The starting design is a nanobody set against the bacterial peptide methionine sulfoxide reductase MsrB. Structures and outcomes alike are computed, so every statement about binding is a prediction from a modeled interface.

Target: MKKIDKPDEYWQEHLTDEQYHICRLRGTELPFSGTLLHHRESGNYLCTCCKTPLFSHQNKYDSGCGWPSFDAPLSADVIRYLPDDSHGMQRTEIRCAACDSHLGHVFEDGPAATTGERYCVNSVSLYFRGDSVS

Starting nanobody, numbered sequentially along the chain: QVQLVESGGGLVRTGGSLRLSCAASGSISGFRGIKWYRQAPGLQREWIATITFFGKTHYASSVEGRFTGSRENEETVYLYLNNLEPEDTAVYYCEVIDLASRESYWGQGTQVTVSS

Here is the predicted structure of the unmutated complex.
Amino acid sequence: MKKIDKPDEYWQEHLTDEQYHICRLRGTELPFSGTLLHHRESGNYLCTCCKTPLFSHQNKYDSGCGWPSFDAPLSADVIRYLPDDSHGMQRTEIRCAACDSHLGHVFEDGPAATTGERYCVNSVSLYFRGDSVS
Amino acid sequence: QVQLVESGGGLVRTGGSLRLSCAASGSISGFRGIKWYRQAPGLQREWIATITFFGKTHYASSVEGRFTGSRENEETVYLYLNNLEPEDTAVYYCEVIDLASRESYWGQGTQVTVSS
């Protein structure tokens, strides 16, 4: 995975205030508020910041948690995992491995028939790119 | 290319215990659950457990309370089989899905035989 190392000024200039707050300052969008929550079209979900493909529609499912949810990323090397003890909880933060954008958290209560994992991702951290019509 | 090798099977009496292991080699995606299946003669493969990358195990109802999964590291998981019954006789397989190719990789299986 090729790293994308930009100064913070670049992100402030390139992102909206909301995107910057969520992606660079580790904010969280309100539950059930994200535009991609119920999105079902065929395609990939890219990092808002650097456009690295992160998730496929094939792994998206409705978890009822209020945020876009996936049972796996596109590949093992596109997600960076960090321990997160904030808010009195032991969670695992997920970030874009290329540019370190905050995405959300991964949990172990996902569908047992696939991976058992639930990637809970802010819609603001994702940019959807649909499949081309041929 | 991911290769999976199951081991630890064998012949045990009813009520006995075994420890199965699944070891991956090669370039594994590393962050996915590893699933255990079994296949009794003449039947289709049955999912029995999923061990997440983070170590939690999800179980089929048929084995819950008797089987315990654990993860040693990114490449190796165990399945502890306790209070075995003749109906547990099967070939046990592990599976992982390579996220890049989205293809499943299976081991060769390890035979578990439970005698009365």

The nanobody's CDR2 lies along the target's loop from Glu108 to Gly116. Thr50, Thr52, Lys56 and His58 hydrogen-bond to this loop, Phe54 packs beside it, and Lys35 of CDR1 and framework Trp47 add support. Also from CDR1, Arg32 reaches the target's Tyr81, Glu117 and Tyr119. In CDR3, Leu99 rests on the target's Pro73 and Ser75, while Arg102 hydrogen-bonds to its Gln58 and Asn59.

## Trial 1: positions 53 and 99

With F53N+L99F, predicted binding is stronger. Asn53 keeps the hydrogen bond that Phe53 makes to the target's Glu117, which uses the nanobody's backbone and needs no ring. Phe99 trades the target's Pro73 and Ser75 for Ala72 and Thr115. Neither edit can be credited alone, and both pass into the current lead.

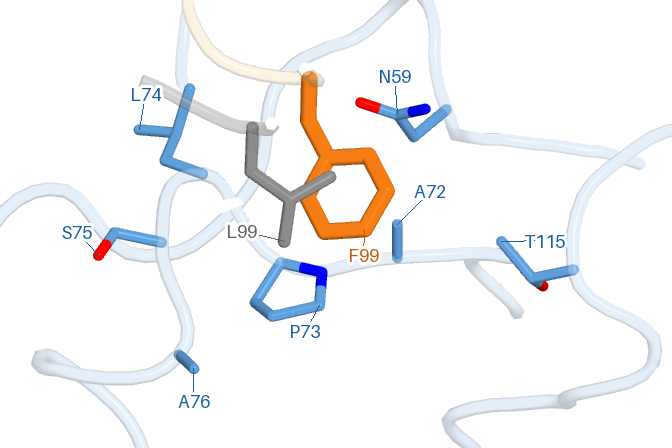
L99F near the target's Ala72, Pro73, Ser75 and Thr115, with the old side chain gray, the new one orange and target residues blue. Only one of the repeated predictions is pictured each time, with dashes for its possible hydrogen bonds; only those that persist from model to model count as bonds in the text.

## Trial 2: position 30

G30P is expected to reduce affinity. Gly30 in CDR1 only grazes the target's Ala76, proline finds no lasting contact, and Arg102 stops packing on the target's Gln58. Proline may restrict a backbone that needs some freedom. The edit is dropped.

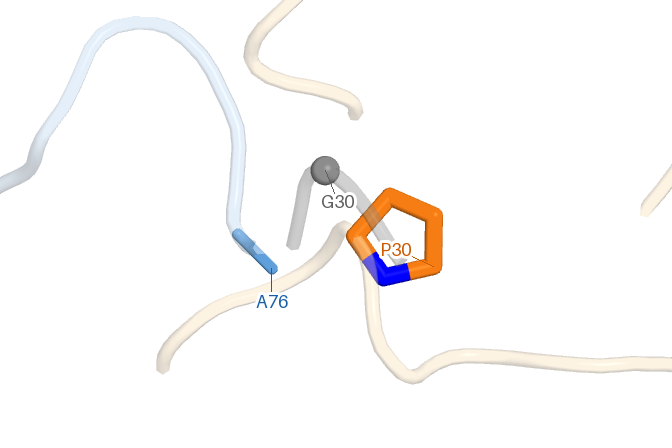
G30P beside the target's Ala76.

## Trial 3: position 55

G55T is predicted to be advantageous. Gly55 in CDR2 hardly meets the target's Glu108, whereas threonine hydrogen-bonds to it through both backbone and side chain. A firmer hold on this glutamate plausibly outweighs the loss of Arg102's bond to the target's Asn59. Thr55 joins the current lead.

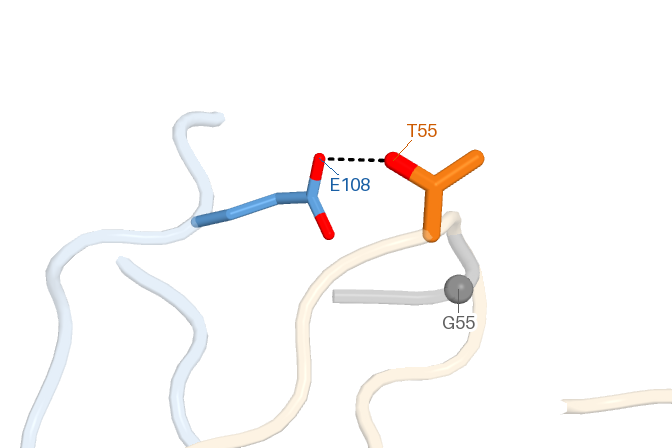
G55T beside the target's Glu108.

## Trial 4: position 32

R32V weakens predicted binding. Arginine forms a salt bridge with the target's Glu117, hydrogen-bonds to its Tyr81 and Tyr119, and packs on its Thr115. Valine, short and uncharged, keeps only the Thr115 contact. This site appears to need arginine's reach and charge, and Arg32 stays.

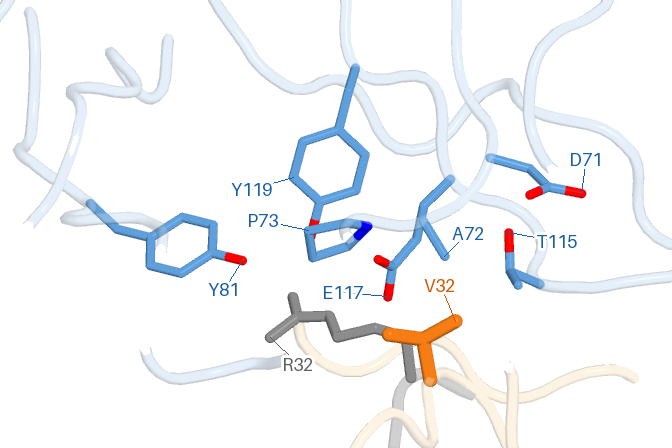
R32V with the target's Tyr81, Thr115, Glu117 and Tyr119.

## Trial 5: positions 32, 50 and 58

The R32W+T50W+H58V variant is predicted to bind far more weakly and cannot be placed reliably on the target. It replaces the charged Arg32 along with Thr50, which bonds to the backbone of the target's Ala112, and His58, which bonds to that of its Glu108 and Gly116. Lost polar contacts and added bulk could both contribute. None of the edits is kept.

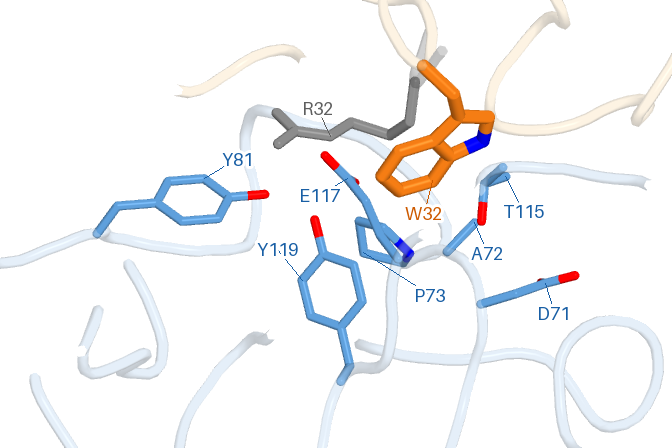
R32W with the target's Tyr81, Glu117 and Tyr119.

## Trial 6: positions 35 and 102

K35S+R102L is expected to reduce affinity sharply, and no dependable binding pose emerges. In the current lead, Lys35 hydrogen-bonds to the backbone of the target's Ala113, and Arg102 packs on its Gln58. Serine is probably too short for the first role, and leucine may suit the polar surface poorly, but their effects cannot be separated. Both are discarded.

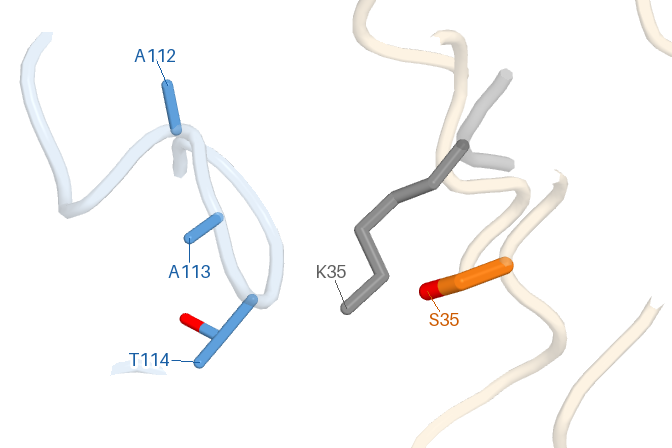
K35S with the target's Ala112, Ala113 and Thr114.

## Trial 7: positions 29 and 55

Predicted binding is weaker with S29Y+T55S. Tyr29 in CDR1 packs on the target's Ala76, which serine only brushes. Ser55 keeps the backbone bond to the target's Glu108 but lacks threonine's side-chain bond, and Arg32 no longer packs on the target's Glu117. Either edit could be responsible, and neither is retained.

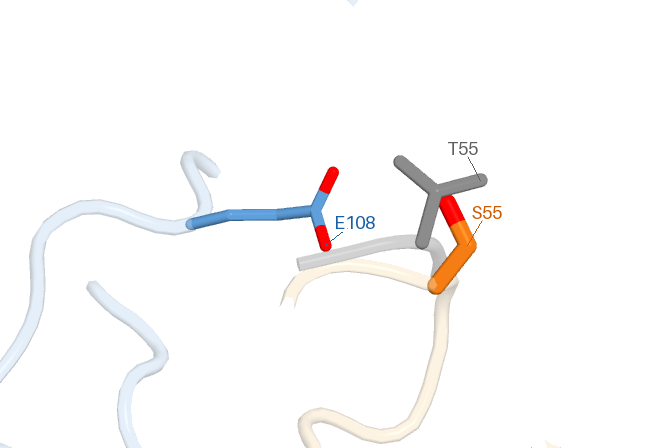
T55S beside the target's Glu108.

## Trial 8: positions 32, 54 and 102

R32W+F54Y+R102H is predicted to be highly damaging, leaving the pose uncertain. Tryptophan cannot reproduce Arg32's salt bridge, and histidine has less reach than Arg102. Tyrosine adds a hydroxyl where Phe54 packs on the target's Tyr81, Val106, Glu108 and Glu117. Trial 4 makes the loss of Arg32 a likely contributor without clearing the other edits. The current lead stands.

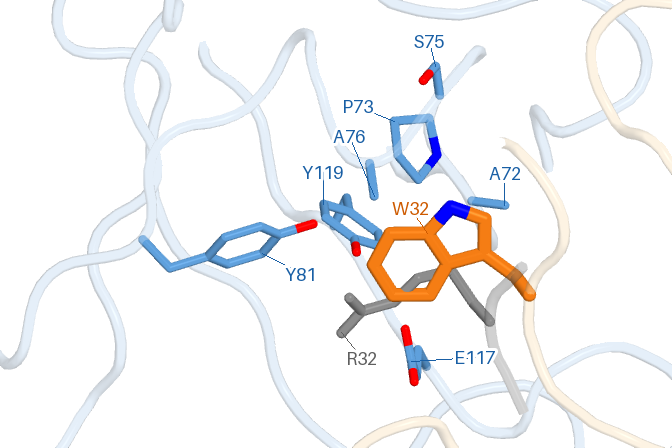
R32W with the target's Pro73, Tyr81, Glu117 and Tyr119.

## Trial 9: position 58

H58Y makes predicted binding much weaker. Tyrosine still bonds to the backbone of the target's Glu108 and packs on its Ala112 and Gly116. However, histidine's bond to the Gly116 backbone and its packing on the target's Asp109 disappear. The smaller ring, with its two nitrogens, seems better able to bridge this loop, so His58 remains.

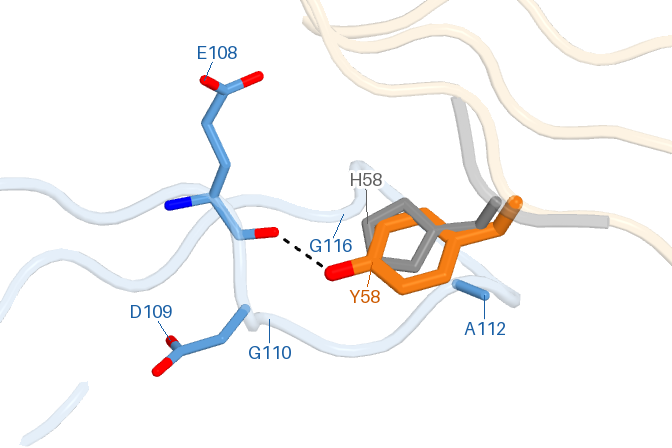
H58Y with the target's Glu108, Asp109, Ala112 and Gly116.

## Trial 10: position 50

T50K is expected to cause a large drop in affinity, and the model finds no convincing placement. Thr50 sits against the target's Ala112 and Thr115, bonding to the alanine's backbone. A long, charged lysine probably cannot fit so confined a space. Threonine is kept.

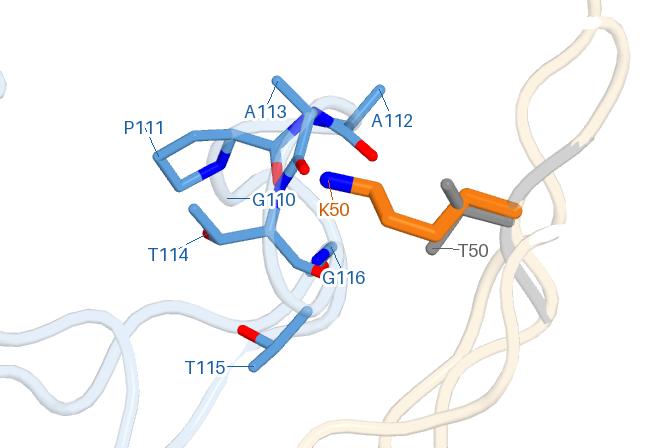
T50K laid onto the earlier design's pose, near the target's Ala112 and Thr115.

## Trial 11: positions 55, 97 and 99

T55G+I97R+F99L is expected to enhance affinity. Gly55 gives up the bonds to the target's Glu108, and Arg97 in CDR3, like isoleucine, has no persistent target contact. Leu99 packs on the target's Ala72, Pro73 and Ser75, where phenylalanine has been touching Ala72, Pro73 and Leu74.

Elsewhere, Arg102 regains hydrogen bonds to the target's Gln58 and Asn59, Phe54 reaches its Thr92, and Thr50 stops packing on its Ala112. A better-seated CDR3 could explain the gain, though no edit is isolated. The current lead now differs from the start by F53N+I97R.

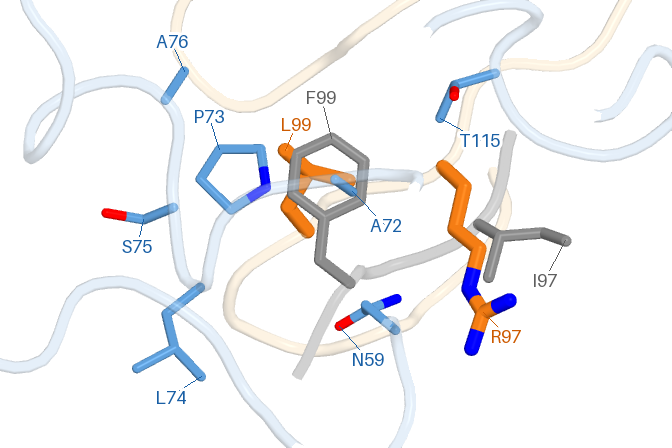
F99L+I97R near the target's Asn59, Ala72, Pro73 and Ser75.

## Trial 12: positions 30, 53 and 102

With G30R+N53F+R102G, predicted binding is far weaker and the pose is unresolved. Gly30 and Asn53 touch the target only lightly in the current lead, whereas Arg102 bonds to its Gln58 and Asn59. Removing that side chain is a plausible cause, but the added bulk at positions 30 and 53 may also matter. The edits are set aside.

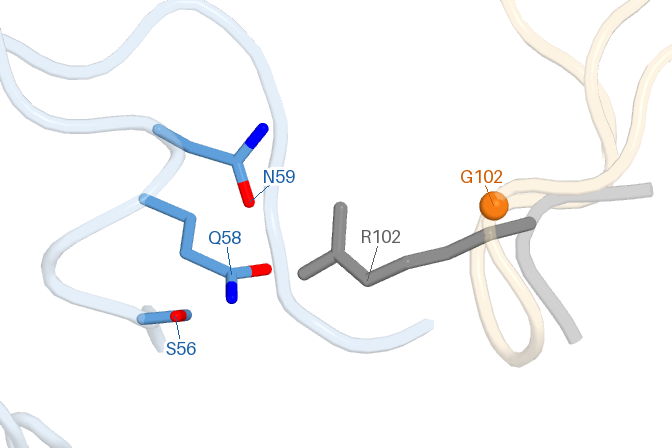
R102G with the target's Ser56, Gln58 and Asn59.

## Trial 13: positions 50, 54 and 55

T50F+F54H+G55N is predicted to be severely damaging, with no trustworthy pose. Phenylalanine lacks Thr50's hydroxyl and may crowd the target's loop, as lysine seems to. Histidine is more polar than Phe54, which packs on the target's Thr92 and Val106, and asparagine adds a side chain near its Glu108. The blame cannot be apportioned, and the current lead is unchanged.

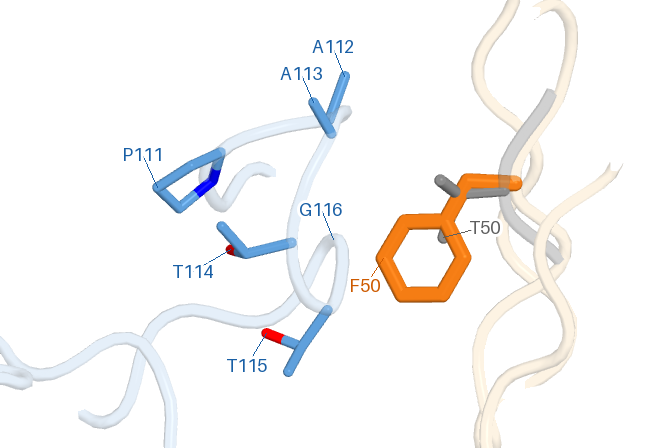
T50F laid onto the earlier design's pose, near the target's Ala112 and Thr115.

## Trial 14: position 99

The L99F variant is predicted to bind more weakly. The ring keeps the target's Ala72 and gains its Thr115 but leaves Pro73 and Ser75, while Lys35 picks up the target's Thr114. Leucine appears to fit this patch better and is retained. The result hints that F53N drives the gain in trial 1, although the backgrounds differ.

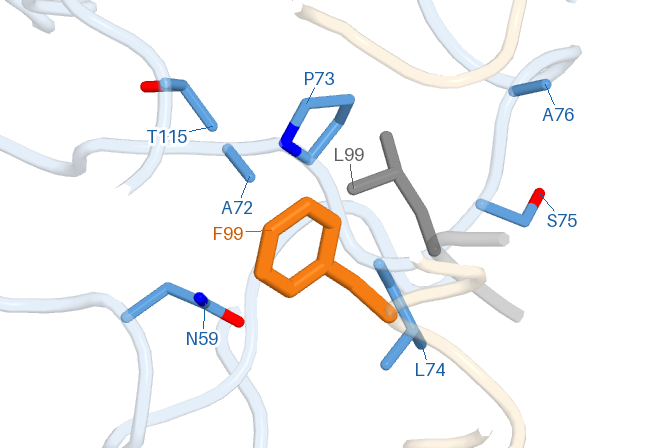
L99F with the target's Ala72, Pro73, Ser75 and Thr115.

## Trial 15: position 55

G55T strengthens predicted binding. In place of glycine's glancing contact, Thr55 makes a backbone hydrogen bond to the target's Glu108, and Arg102 gains a bond to the target's Ser56. The side-chain bond of trial 3 is absent, so threonine may help chiefly by shaping the CDR2 backbone. The edit is carried forward.

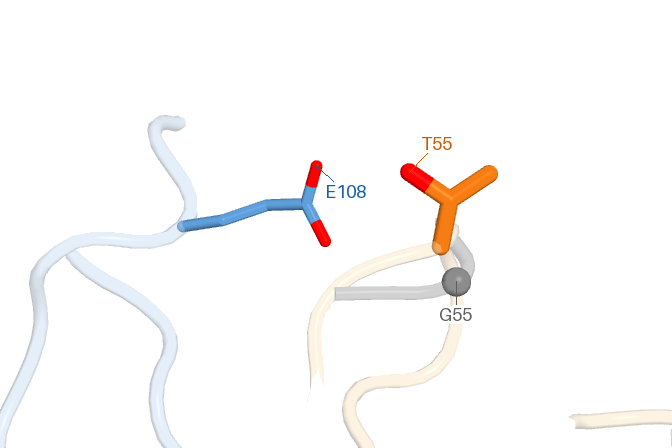
G55T beside the target's Glu108.

## What the target favors

The best design overall carries F53N+G55T+I97R. It has a confidently modeled interface and is predicted to bind far more tightly than the start.

Its sequence: QVQLVESGGGLVRTGGSLRLSCAASGSISGFRGIKWYRQAPGLQREWIATITNFTKTHYASSVEGRFTGSRENEETVYLYLNNLEPEDTAVYYCEVRDLASRESYWGQGTQVTVSS

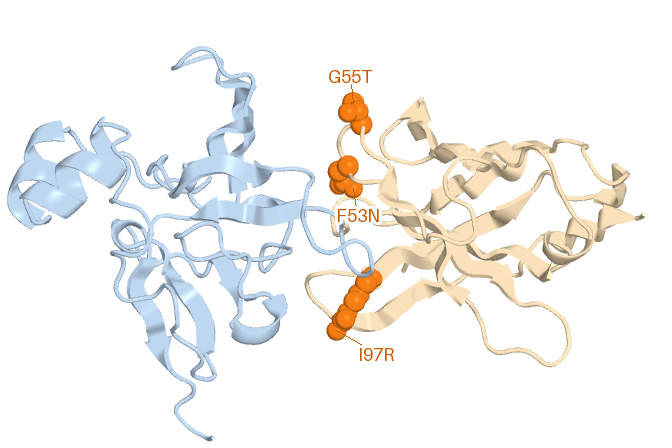
The whole final complex, with the target pale blue, the nanobody pale orange and side chains that differ from the start as orange spheres.

The predictions favor compact polar side chains against the target's loop from Glu108 to Gly116: threonine at nanobody positions 50 and 55, and histidine at 58. They also favor arginine at 32, facing the target's Glu117 and neighboring tyrosines, and leucine at 99 against its Pro73 and Ser75.

Lys35, Phe54 and Arg102 carry contacts worth preserving, though each is changed only alongside other edits. Trp47, Thr52 and Lys56 support the interface but go untested. Asn53 and Arg97 belong to the best design without proven individual roles, and the contacts do not explain any benefit from either.

The predictions argue against long or bulky residues at 50, tyrosine at 58, proline at 30, phenylalanine at 99 and loss of the charge at 32. Above all, they favor keeping the hydrogen bonds to the target's loop backbone and its two glutamates, Glu108 and Glu117.